Mutating a nanobody against a staphylococcal cyclophilin-like fold protein

The target is a protein with a cyclophilin-like fold from the Staphylococcaceae, and the sequence here may be just one domain of it. The site spans several strands and neighboring loops, where aromatic side chains lie among polar and acidic ones. The binder is a 123-residue nanobody (VHH). Every structure below, and every gain, loss or lack of change, is computed rather than measured.

Target sequence: MSKVTFTIDSITFSANIFDNVTSQYLLEKLPLSITMHDLNNNEKYHDFNDAFPTNMQEIKHIHKGDIMLYQDSYLVIFYKSFTTTFSYTPVGTITHPDSLDVLNSISDVDITIKSLS

Starting nanobody: QVQLQESGGGLVQAGGSLRLSCAASGRDLSKFAMGWFRQAPGKEREFVTAISLSTGDTNYADSVKGRFTISRDNAKNTAYLQMNSLKPEDTAVYYCAGFRGPLSTIESQYDYWGQGTQVTVSS

Computed backbone of the complex, before any changes:
């Protein structure tokens, strides 16, 4: 597993990134500064407009702090837990998901993502 | 620039059915999400249902699950809302809405809106 940080304003979140081809494609793009949009009052997403390798799975249960790819280009960070019928490719998890309550708003957020190496 | 045009509203007796259509025109609709919101007299506009034109994934408000079905025809860039087992509380102006993005239940994320079509369900 690789470690990365997500920084929003001056708040930094640590994440563990899984060892798969989808996640390696993301890691090769780091460092990134992106705008993420709220979706459904439970997640933030960014469209890379660039097709990732995928291995979509029926997740059923999303947990707060999950990081996934939706379709082939949407990076998603979930800040709430819920059930879903959608398929996702797992990317990673936020290590301290309770800190994600700061994302609980409909506002866009600017996020910097960096490797910790 | 996307334009949305609803059709199919009207008056129906409780227990009846209606079919709404929303045709989208414009460029670059491959990642478009389309849906319906409704506003009853004296109430806030609320989410009804939406479909992704790219994946066919759908969401439904709990109040319409099992009675309403959303579908798509991508050759015509059109979403359809089949409304069955209609109740007087379904009476509202139904607005087609859309945006380029993944499926959303949040009104403020929809960039494009139709003019609205009246659905009236009599008891």
């Amino acid at each position: 597993m690789s470690k990365v940080t997500f920084t929003i304003d001056s708040i930094t979140f640590s994440a563990n990134i899984f060892d798969n081809v989808t996640s390696q494609y993301l890691l090769e793009k780091l460092p990134l500064s992106i705008t993420m949009h709220d979706l459904n009052n439970n997640e933030k997403y960014h469209d890379f407009n660039d097709a990732f390798p995928t291995n979509m799975q029926e997740i059923k249960h999303i947990h707060k702090g999950d990081i996934m790819l939706y379709q082939d280009s949407y990076l998603v960070i979930f800040y709430k837990s819920f059930t879903t019928t959608f398929s996702y490719t797992p990317v990673g998890t936020i290590t301290h998901p309770d800190s994600l309550d700061v994302l609980n708003s409909i506002s866009d957020v600017d996020i910097t993502i960096k490797s910790l190496s | 620039q996307v334009q949305l045009q609803e059709s199919g509203g009207g008056l129906v007796q409780a227990g009846g059915s209606l079919r709404l259509s929303c045709a989208a025109s414009g460029r670059d609709l491959s990642k478009f999400a389309m849906g319906w919101f409704r506003q009853a007299p004296g109430k806030e506009r609320e989410f009804v249902t939406a479909i992704s034109l790219s994946t066919g994934d759908t969401n439904y408000a709990d109040s319409v699950k099992g009675r309403f079905t959303i579908s798509r025809d991508n050759a015509k860039n059109t979403a359809y809302l089949q409304m069955n087992s209609l109740k007087p509380e379904d009476t509202a102006v139904y607005y087609c809405a859309g945006f380029r993005g993944p499926l959303s239940t949040i009104e403020s994320q929809y960039d494009y809106w139709g003019q609205g079509t009246q659905v009236t369900v009599s008891s």

Numbering runs sequentially along each chain and follows no antibody scheme. The target's strands contribute Asp38, Leu39, Tyr45, Asp47, Tyr70, Ser73 and Tyr74, and its loops add Asn40, Asn41, Asn49, Gln71 and Phe86. At the outset, the nanobody's CDR1 reaches Asp47 and Ser73, CDR2 lies along Tyr70, Gln71 and Phe86, and CDR3 covers Leu39, the tyrosines and the Asn40 loop. Each design is made from, and compared with, the best one so far, called the parent.

Design 1. S108P, in CDR3, is disfavored by the calculation. The nanobody's Ser108 only grazes the target's Ile106, yet with proline the complex cannot be modelled with confidence. So little contact is at stake that the likelier cause is proline's restriction of the CDR3 backbone.

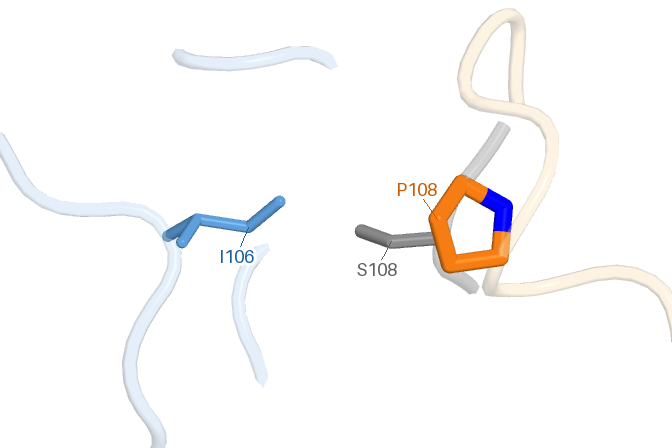
S108P is shown near the target's Ile106, with the old side chain gray, the new one orange and target residues blue, as in all the close-ups. Only one of the repeated predictions is pictured each time, with dashes for its possible hydrogen bonds; a bond that most other predictions lack is treated as absent in the text.

Design 2. S54N, in CDR2, leaves the ranking essentially unchanged. Serine hydrogen-bonds to the target's Gln71, and asparagine keeps that bond while also packing against the residue. The nanobody's Lys31 picks up a salt bridge to the target's Asp72. Either small polar side chain seems to serve, and the parent stays.

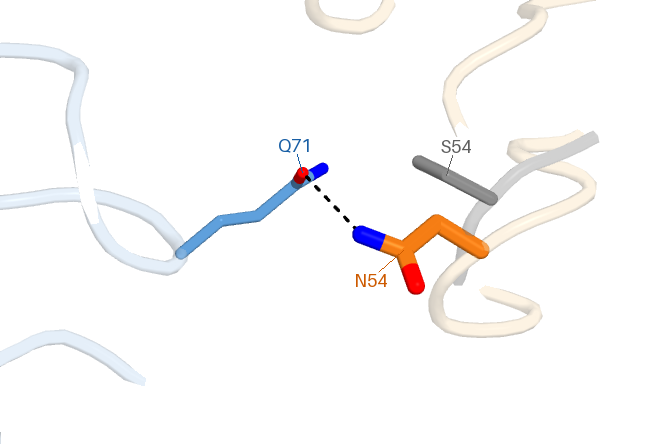
S54N is shown beside the target's Gln71.

Design 3. K31L+I106G is predicted to be severely damaging. In the parent, CDR1's Lys31 forms a salt bridge with the target's Asp47 and a hydrogen bond with Ser73, while CDR3's Ile106 rests on the target's Asn40 and Asn41. The mutant has no reliable placement. Leucine cannot replace the charge and glycine has no side chain to pack, so either loss could be responsible.

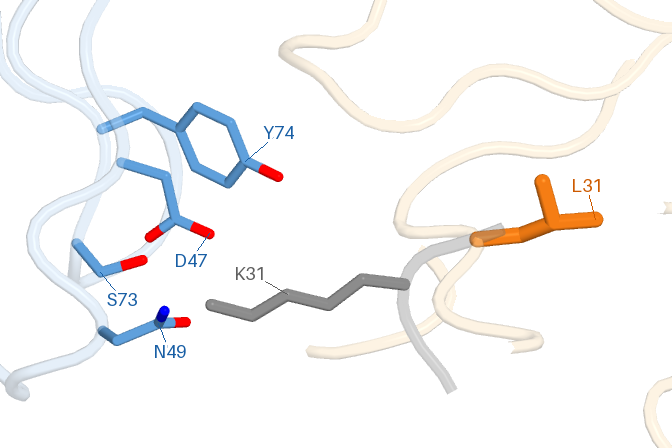
K31L is shown with the target's Asp47, Asn49, Ser73 and Tyr74.

Design 4. L103R, in CDR3, is predicted to be tolerated, without advantage. Leucine lies against the target's Phe86, and its backbone bonds to Asn40. Arginine still packs on Phe86, presumably through its aliphatic stem, but bonds to Tyr70 in place of Asn40. Elsewhere, the nanobody's Lys31 pairs with the target's Asp72, Gln109 bonds to Tyr45, and Thr105 takes over from Ile106 in packing on Asn40. These exchanges apparently cancel, and the parent is kept.

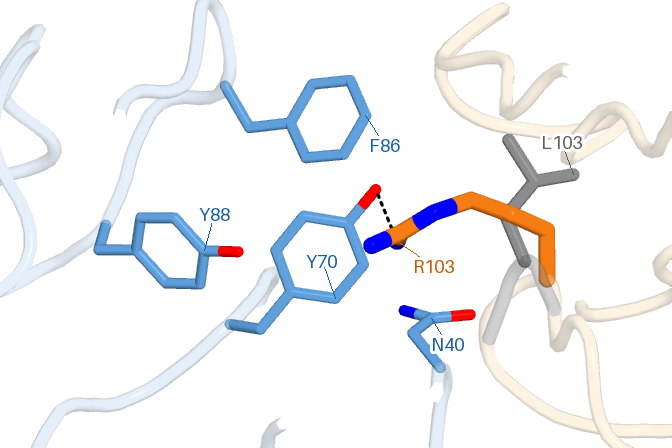
L103R is shown among the target's Asn40, Tyr70, Phe86 and Tyr88.

Design 5. With R100L, in CDR3, the calculation finds no real difference. Arginine just brushes the target's Tyr45, and leucine makes no consistent contact. The positive charge appears dispensable in this parent, but the mutation offers nothing and is not retained.

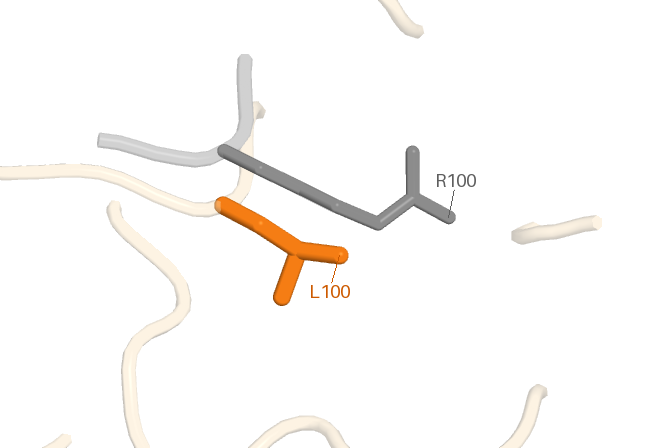
R100L is shown with no target residue close enough to draw.

Design 6. T58K+T105V is favored by the calculation and becomes the parent. Position 58, in CDR2, only skims the target's Phe86, whether threonine or lysine. Position 105, in CDR3, bonds to the target's Asn40 through its backbone, and valine, nearly the same shape as threonine, preserves this. The unchanged contacts do not explain the gain, and neither mutation can be credited alone.

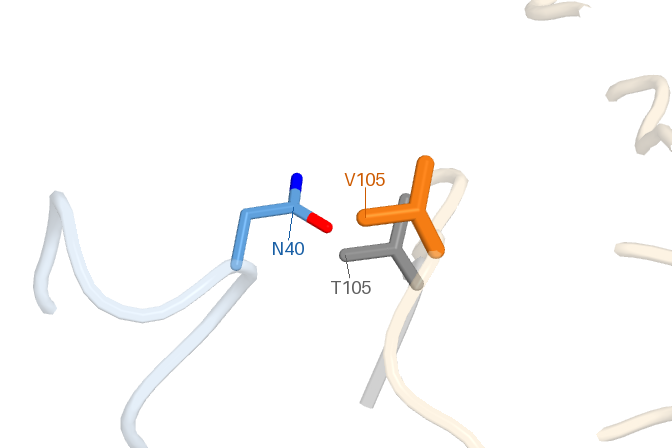
T105V is shown next to the target's Asn40.

Design 7. S104F, in CDR3, ranks far worse. Serine hydrogen-bonds to the target's Asn40, whereas phenylalanine leaves the binding mode uncertain. It removes the hydroxyl and probably brings a large ring into a space suited to something much smaller.

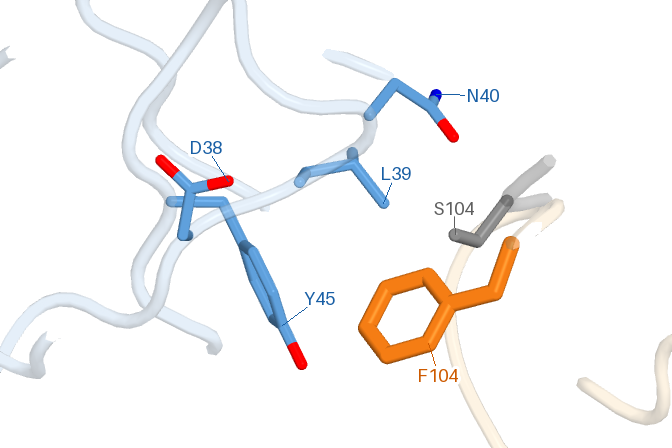
S104F is shown with the target's Asp38, Leu39, Asn40 and Tyr45.

Design 8. On R100I, in CDR3, the modelled interface deteriorates. Like leucine before it, isoleucine gives up arginine's glancing contact with the target's Tyr45 and finds no lasting substitute, so contacts do not account for the different outcomes. Its β-branch may suit the loop less well, although the parent has also changed since leucine was tried.

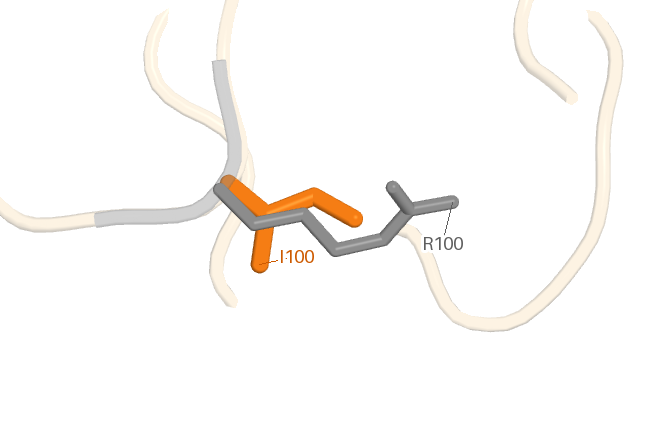
R100I is shown with no target residue within drawing range.

Design 9. P102F+Q109W, both in CDR3, is strongly disfavored. The nanobody's Pro102 nestles among the target's Leu39, Tyr45, Tyr70 and Tyr74. Its Gln109 bonds to the backbone of the target's Asp38 and Asn40 and leans on Leu39. No dependable complex emerges with the aromatics. Phenylalanine may overfill the proline's niche, and tryptophan cannot reproduce glutamine's amide, but this design does not separate the two effects.

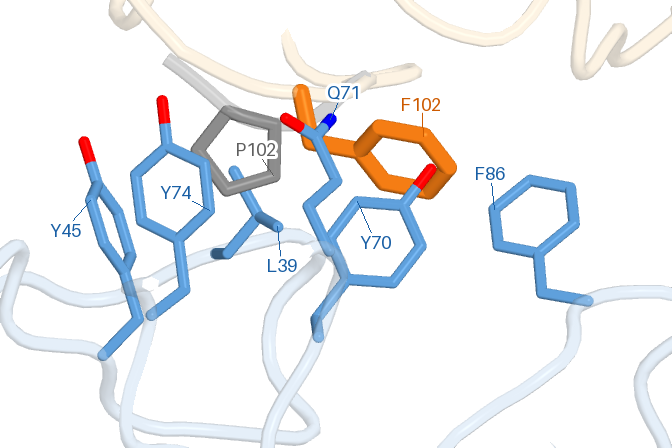
P102F is shown with the variant laid onto the parent's pose, among the target's Leu39, Tyr45, Tyr70, Gln71, Tyr74 and Phe86.

Design 10. With T55N, in CDR2, the modelled interface improves greatly, and this is the new parent. Threonine and asparagine both hydrogen-bond to the target's Tyr70 and pack against Gln71, so the partners alone do not reveal why. The amide may meet the tyrosine with better geometry, or asparagine may fit the CDR2 turn more comfortably than a β-branched residue.

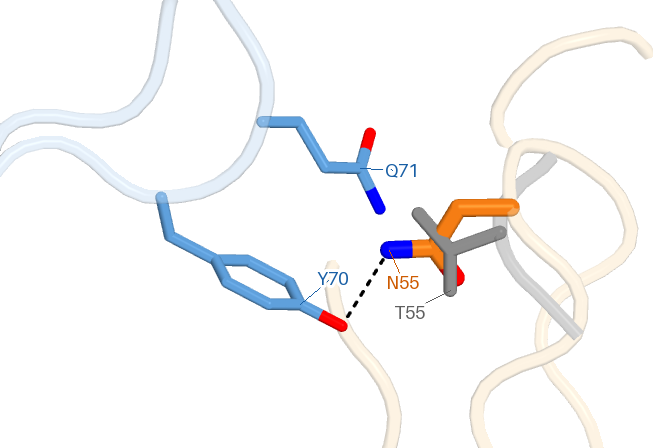
T55N is shown against the target's Tyr70 and Gln71.

Design 11. G101L, in CDR3, ranks much worse than the parent. Glycine scarcely meets the target's Tyr45 and Tyr74, whereas leucine packs on Tyr45. The nanobody's Lys31 also gains packing on the target's Tyr74, and Phe99 on Leu39. Added contact evidently does not guarantee a better design. Glycine may permit a backbone shape, or a close approach, that seats the neighboring Pro102.

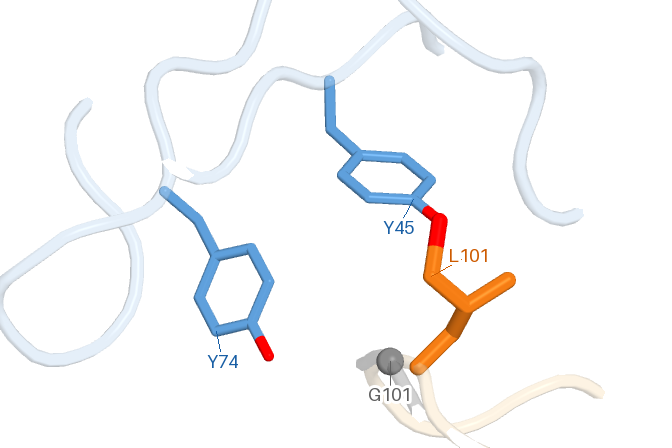
G101L is shown facing the target's Tyr45 and Tyr74.

Design 12. The calculation disfavors I106T, in CDR3. Isoleucine packs against the target's Asn40, and the shorter threonine hardly reaches it. Although the partner is polar, covering it with a larger nonpolar side chain seems more useful than offering it a hydroxyl.

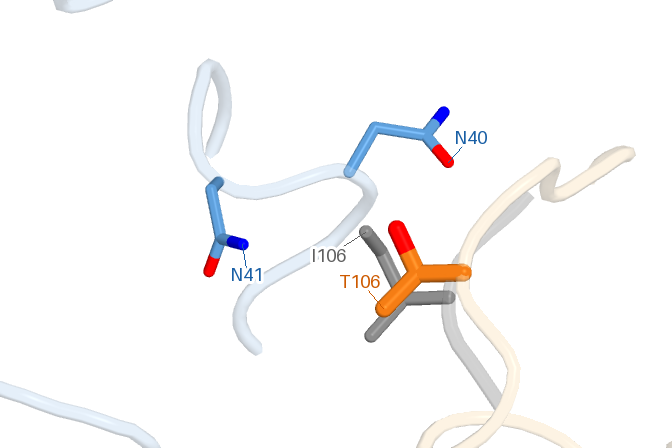
I106T is shown beside the target's Asn40 and Asn41.

Design 13. S54G+D57S, both in CDR2, causes a large predicted deterioration. The parent's Ser54 bonds to the target's Gln71, and its Asp57 bonds to Tyr70 while lying against Phe86. With both shortened, the nanobody has no convincing position on the target. Loss of these polar anchors is a plausible cause, though their shares are unknown.

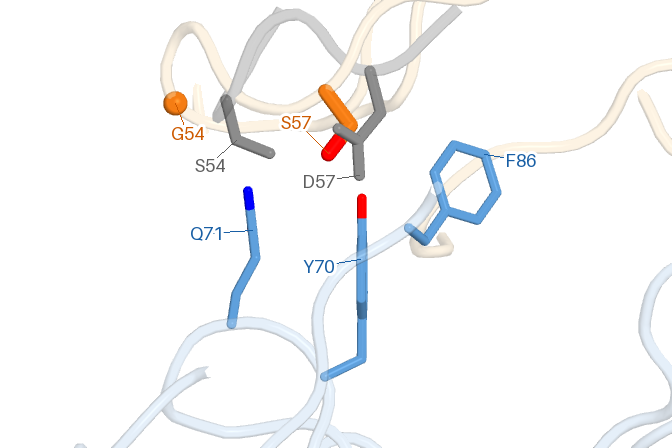
S54G+D57S is shown with the target's Tyr70, Gln71 and Phe86.

Design 14. N55T+I106T is heavily disfavored. Back at position 55, threonine keeps the bond to the target's Tyr70 and the packing on Gln71, and the nanobody's Asp57 adds packing on Tyr70. Thr106 again loses most of the contact with the target's Asn40. Since I106T alone costs less in the same parent, the further drop points to the loss of Asn55, in agreement with design 10.

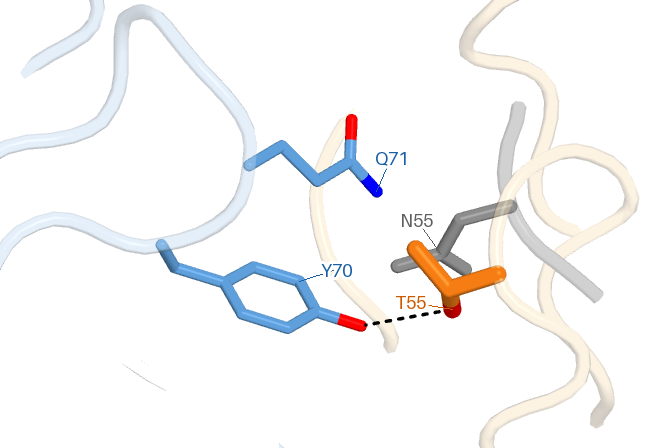
N55T is shown next to the target's Tyr70 and Gln71.

Design 15. P102N, in CDR3, is predicted to be very damaging. Proline's packing on the target's Leu39, Tyr45, Tyr70 and Tyr74 gives way to a complex that cannot be placed with confidence. Here the position is tested alone. Together with design 9, the result suggests that this aromatic niche prefers a compact nonpolar ring, which also stiffens the loop.

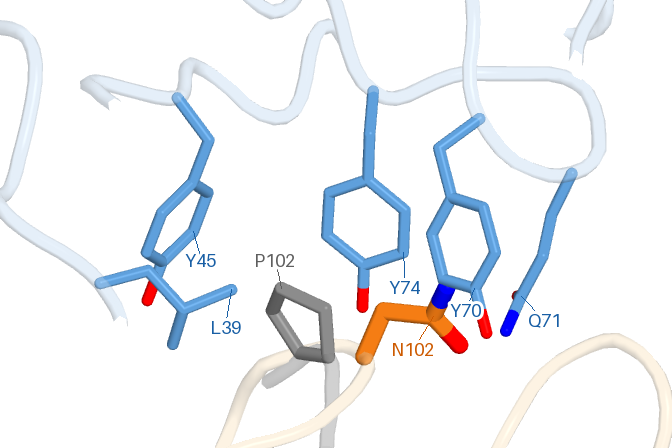
P102N is shown with the variant laid onto the parent's pose, among the target's Leu39, Tyr45, Tyr70, Gln71 and Tyr74.

Design 16. L103I, in CDR3, ranks better and is carried forward. In this parent, leucine bonds to the target's Asn40 through its backbone but no longer packs on Phe86. Isoleucine keeps the bond and restores the packing. The nanobody's Phe99 also settles onto the target's Leu39, and its Ile106 onto Asn41, suggesting that the altered branching seats CDR3 more snugly.

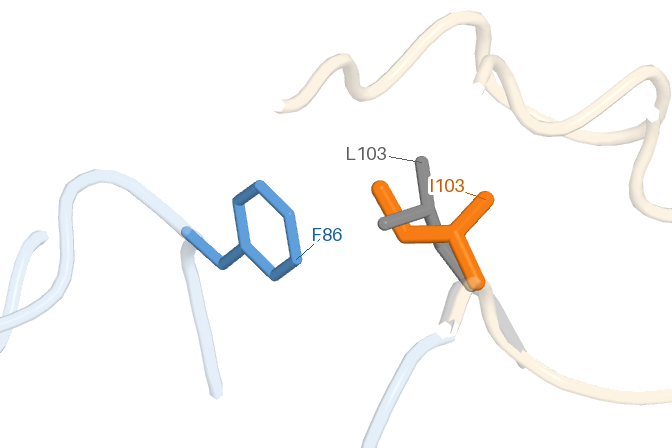
L103I is shown against the target's Phe86.

Design 17. D57M+S104N, in CDR2 and CDR3 respectively, ranks far below the parent. The nanobody's Asp57 bonds to the target's Tyr70 and packs on Phe86, while Ser104 bonds to Asn40 and fits against Leu39. The mutant yields no trustworthy arrangement. Methionine lacks the carboxylate, and asparagine, though polar, may be too large. Both positions have appeared in earlier losing designs, and either could be responsible here.

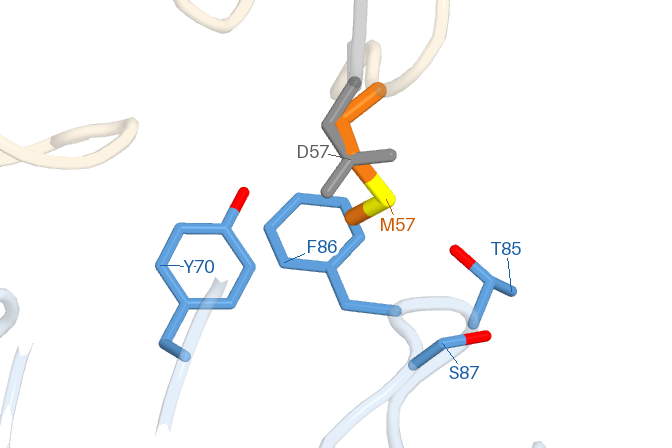
D57M is shown with the variant laid onto the parent's pose, near the target's Tyr70, Thr85, Phe86 and Ser87.

The best overall is design 16, which carries T55N+T58K+L103I+T105V. It ranks far better than the starting nanobody, and its interface is predicted with confidence.

Final nanobody: QVQLQESGGGLVQAGGSLRLSCAASGRDLSKFAMGWFRQAPGKEREFVTAISLSNGDKNYADSVKGRFTISRDNAKNTAYLQMNSLKPEDTAVYYCAGFRGPISVIESQYDYWGQGTQVTVSS

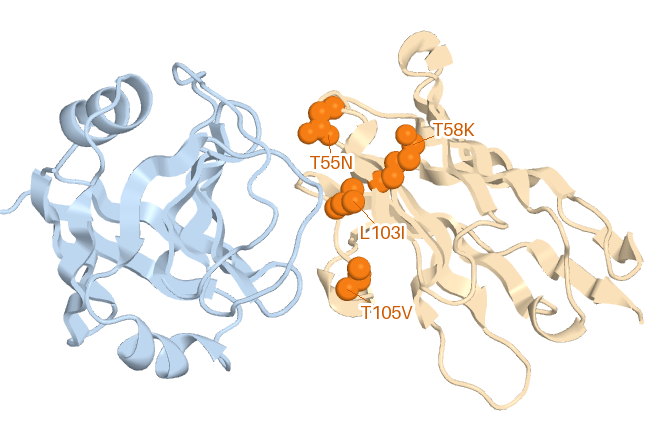
The whole final complex is shown with the target pale blue, the nanobody pale orange and the side chains that differ from the start as orange spheres.

For this target, the predictions favor a CDR3 that places Pro102 among the target's Leu39, Tyr45, Tyr70 and Tyr74, with glycine just before it and Phe99 resting on Leu39. Isoleucine is preferred at 103, against the target's Phe86. The target's Asn40 is best met by a small serine at 104, backbone bonds from 103 and 105, and the nonpolar bulk of the nanobody's Ile106. Lys58 and Val105 are supported only as a pair.

Around that core, the calculations favor polar partners: asparagine at 55 for the target's Tyr70 and Gln71, and serine or asparagine at 54 for Gln71. The nanobody's Asp57 against Tyr70, Lys31 against Asp47, Asn49 and Ser73, and Gln109 against Asp38 and Asn40 also look worth keeping, though each is changed only alongside another mutation.

The predictions argue against bulk at 101 or 104, replacing Pro102, shortening Ile106, isoleucine at 100 and proline at 108. The gains come mostly from modest changes of side-chain shape that preserve the existing hydrogen bonds.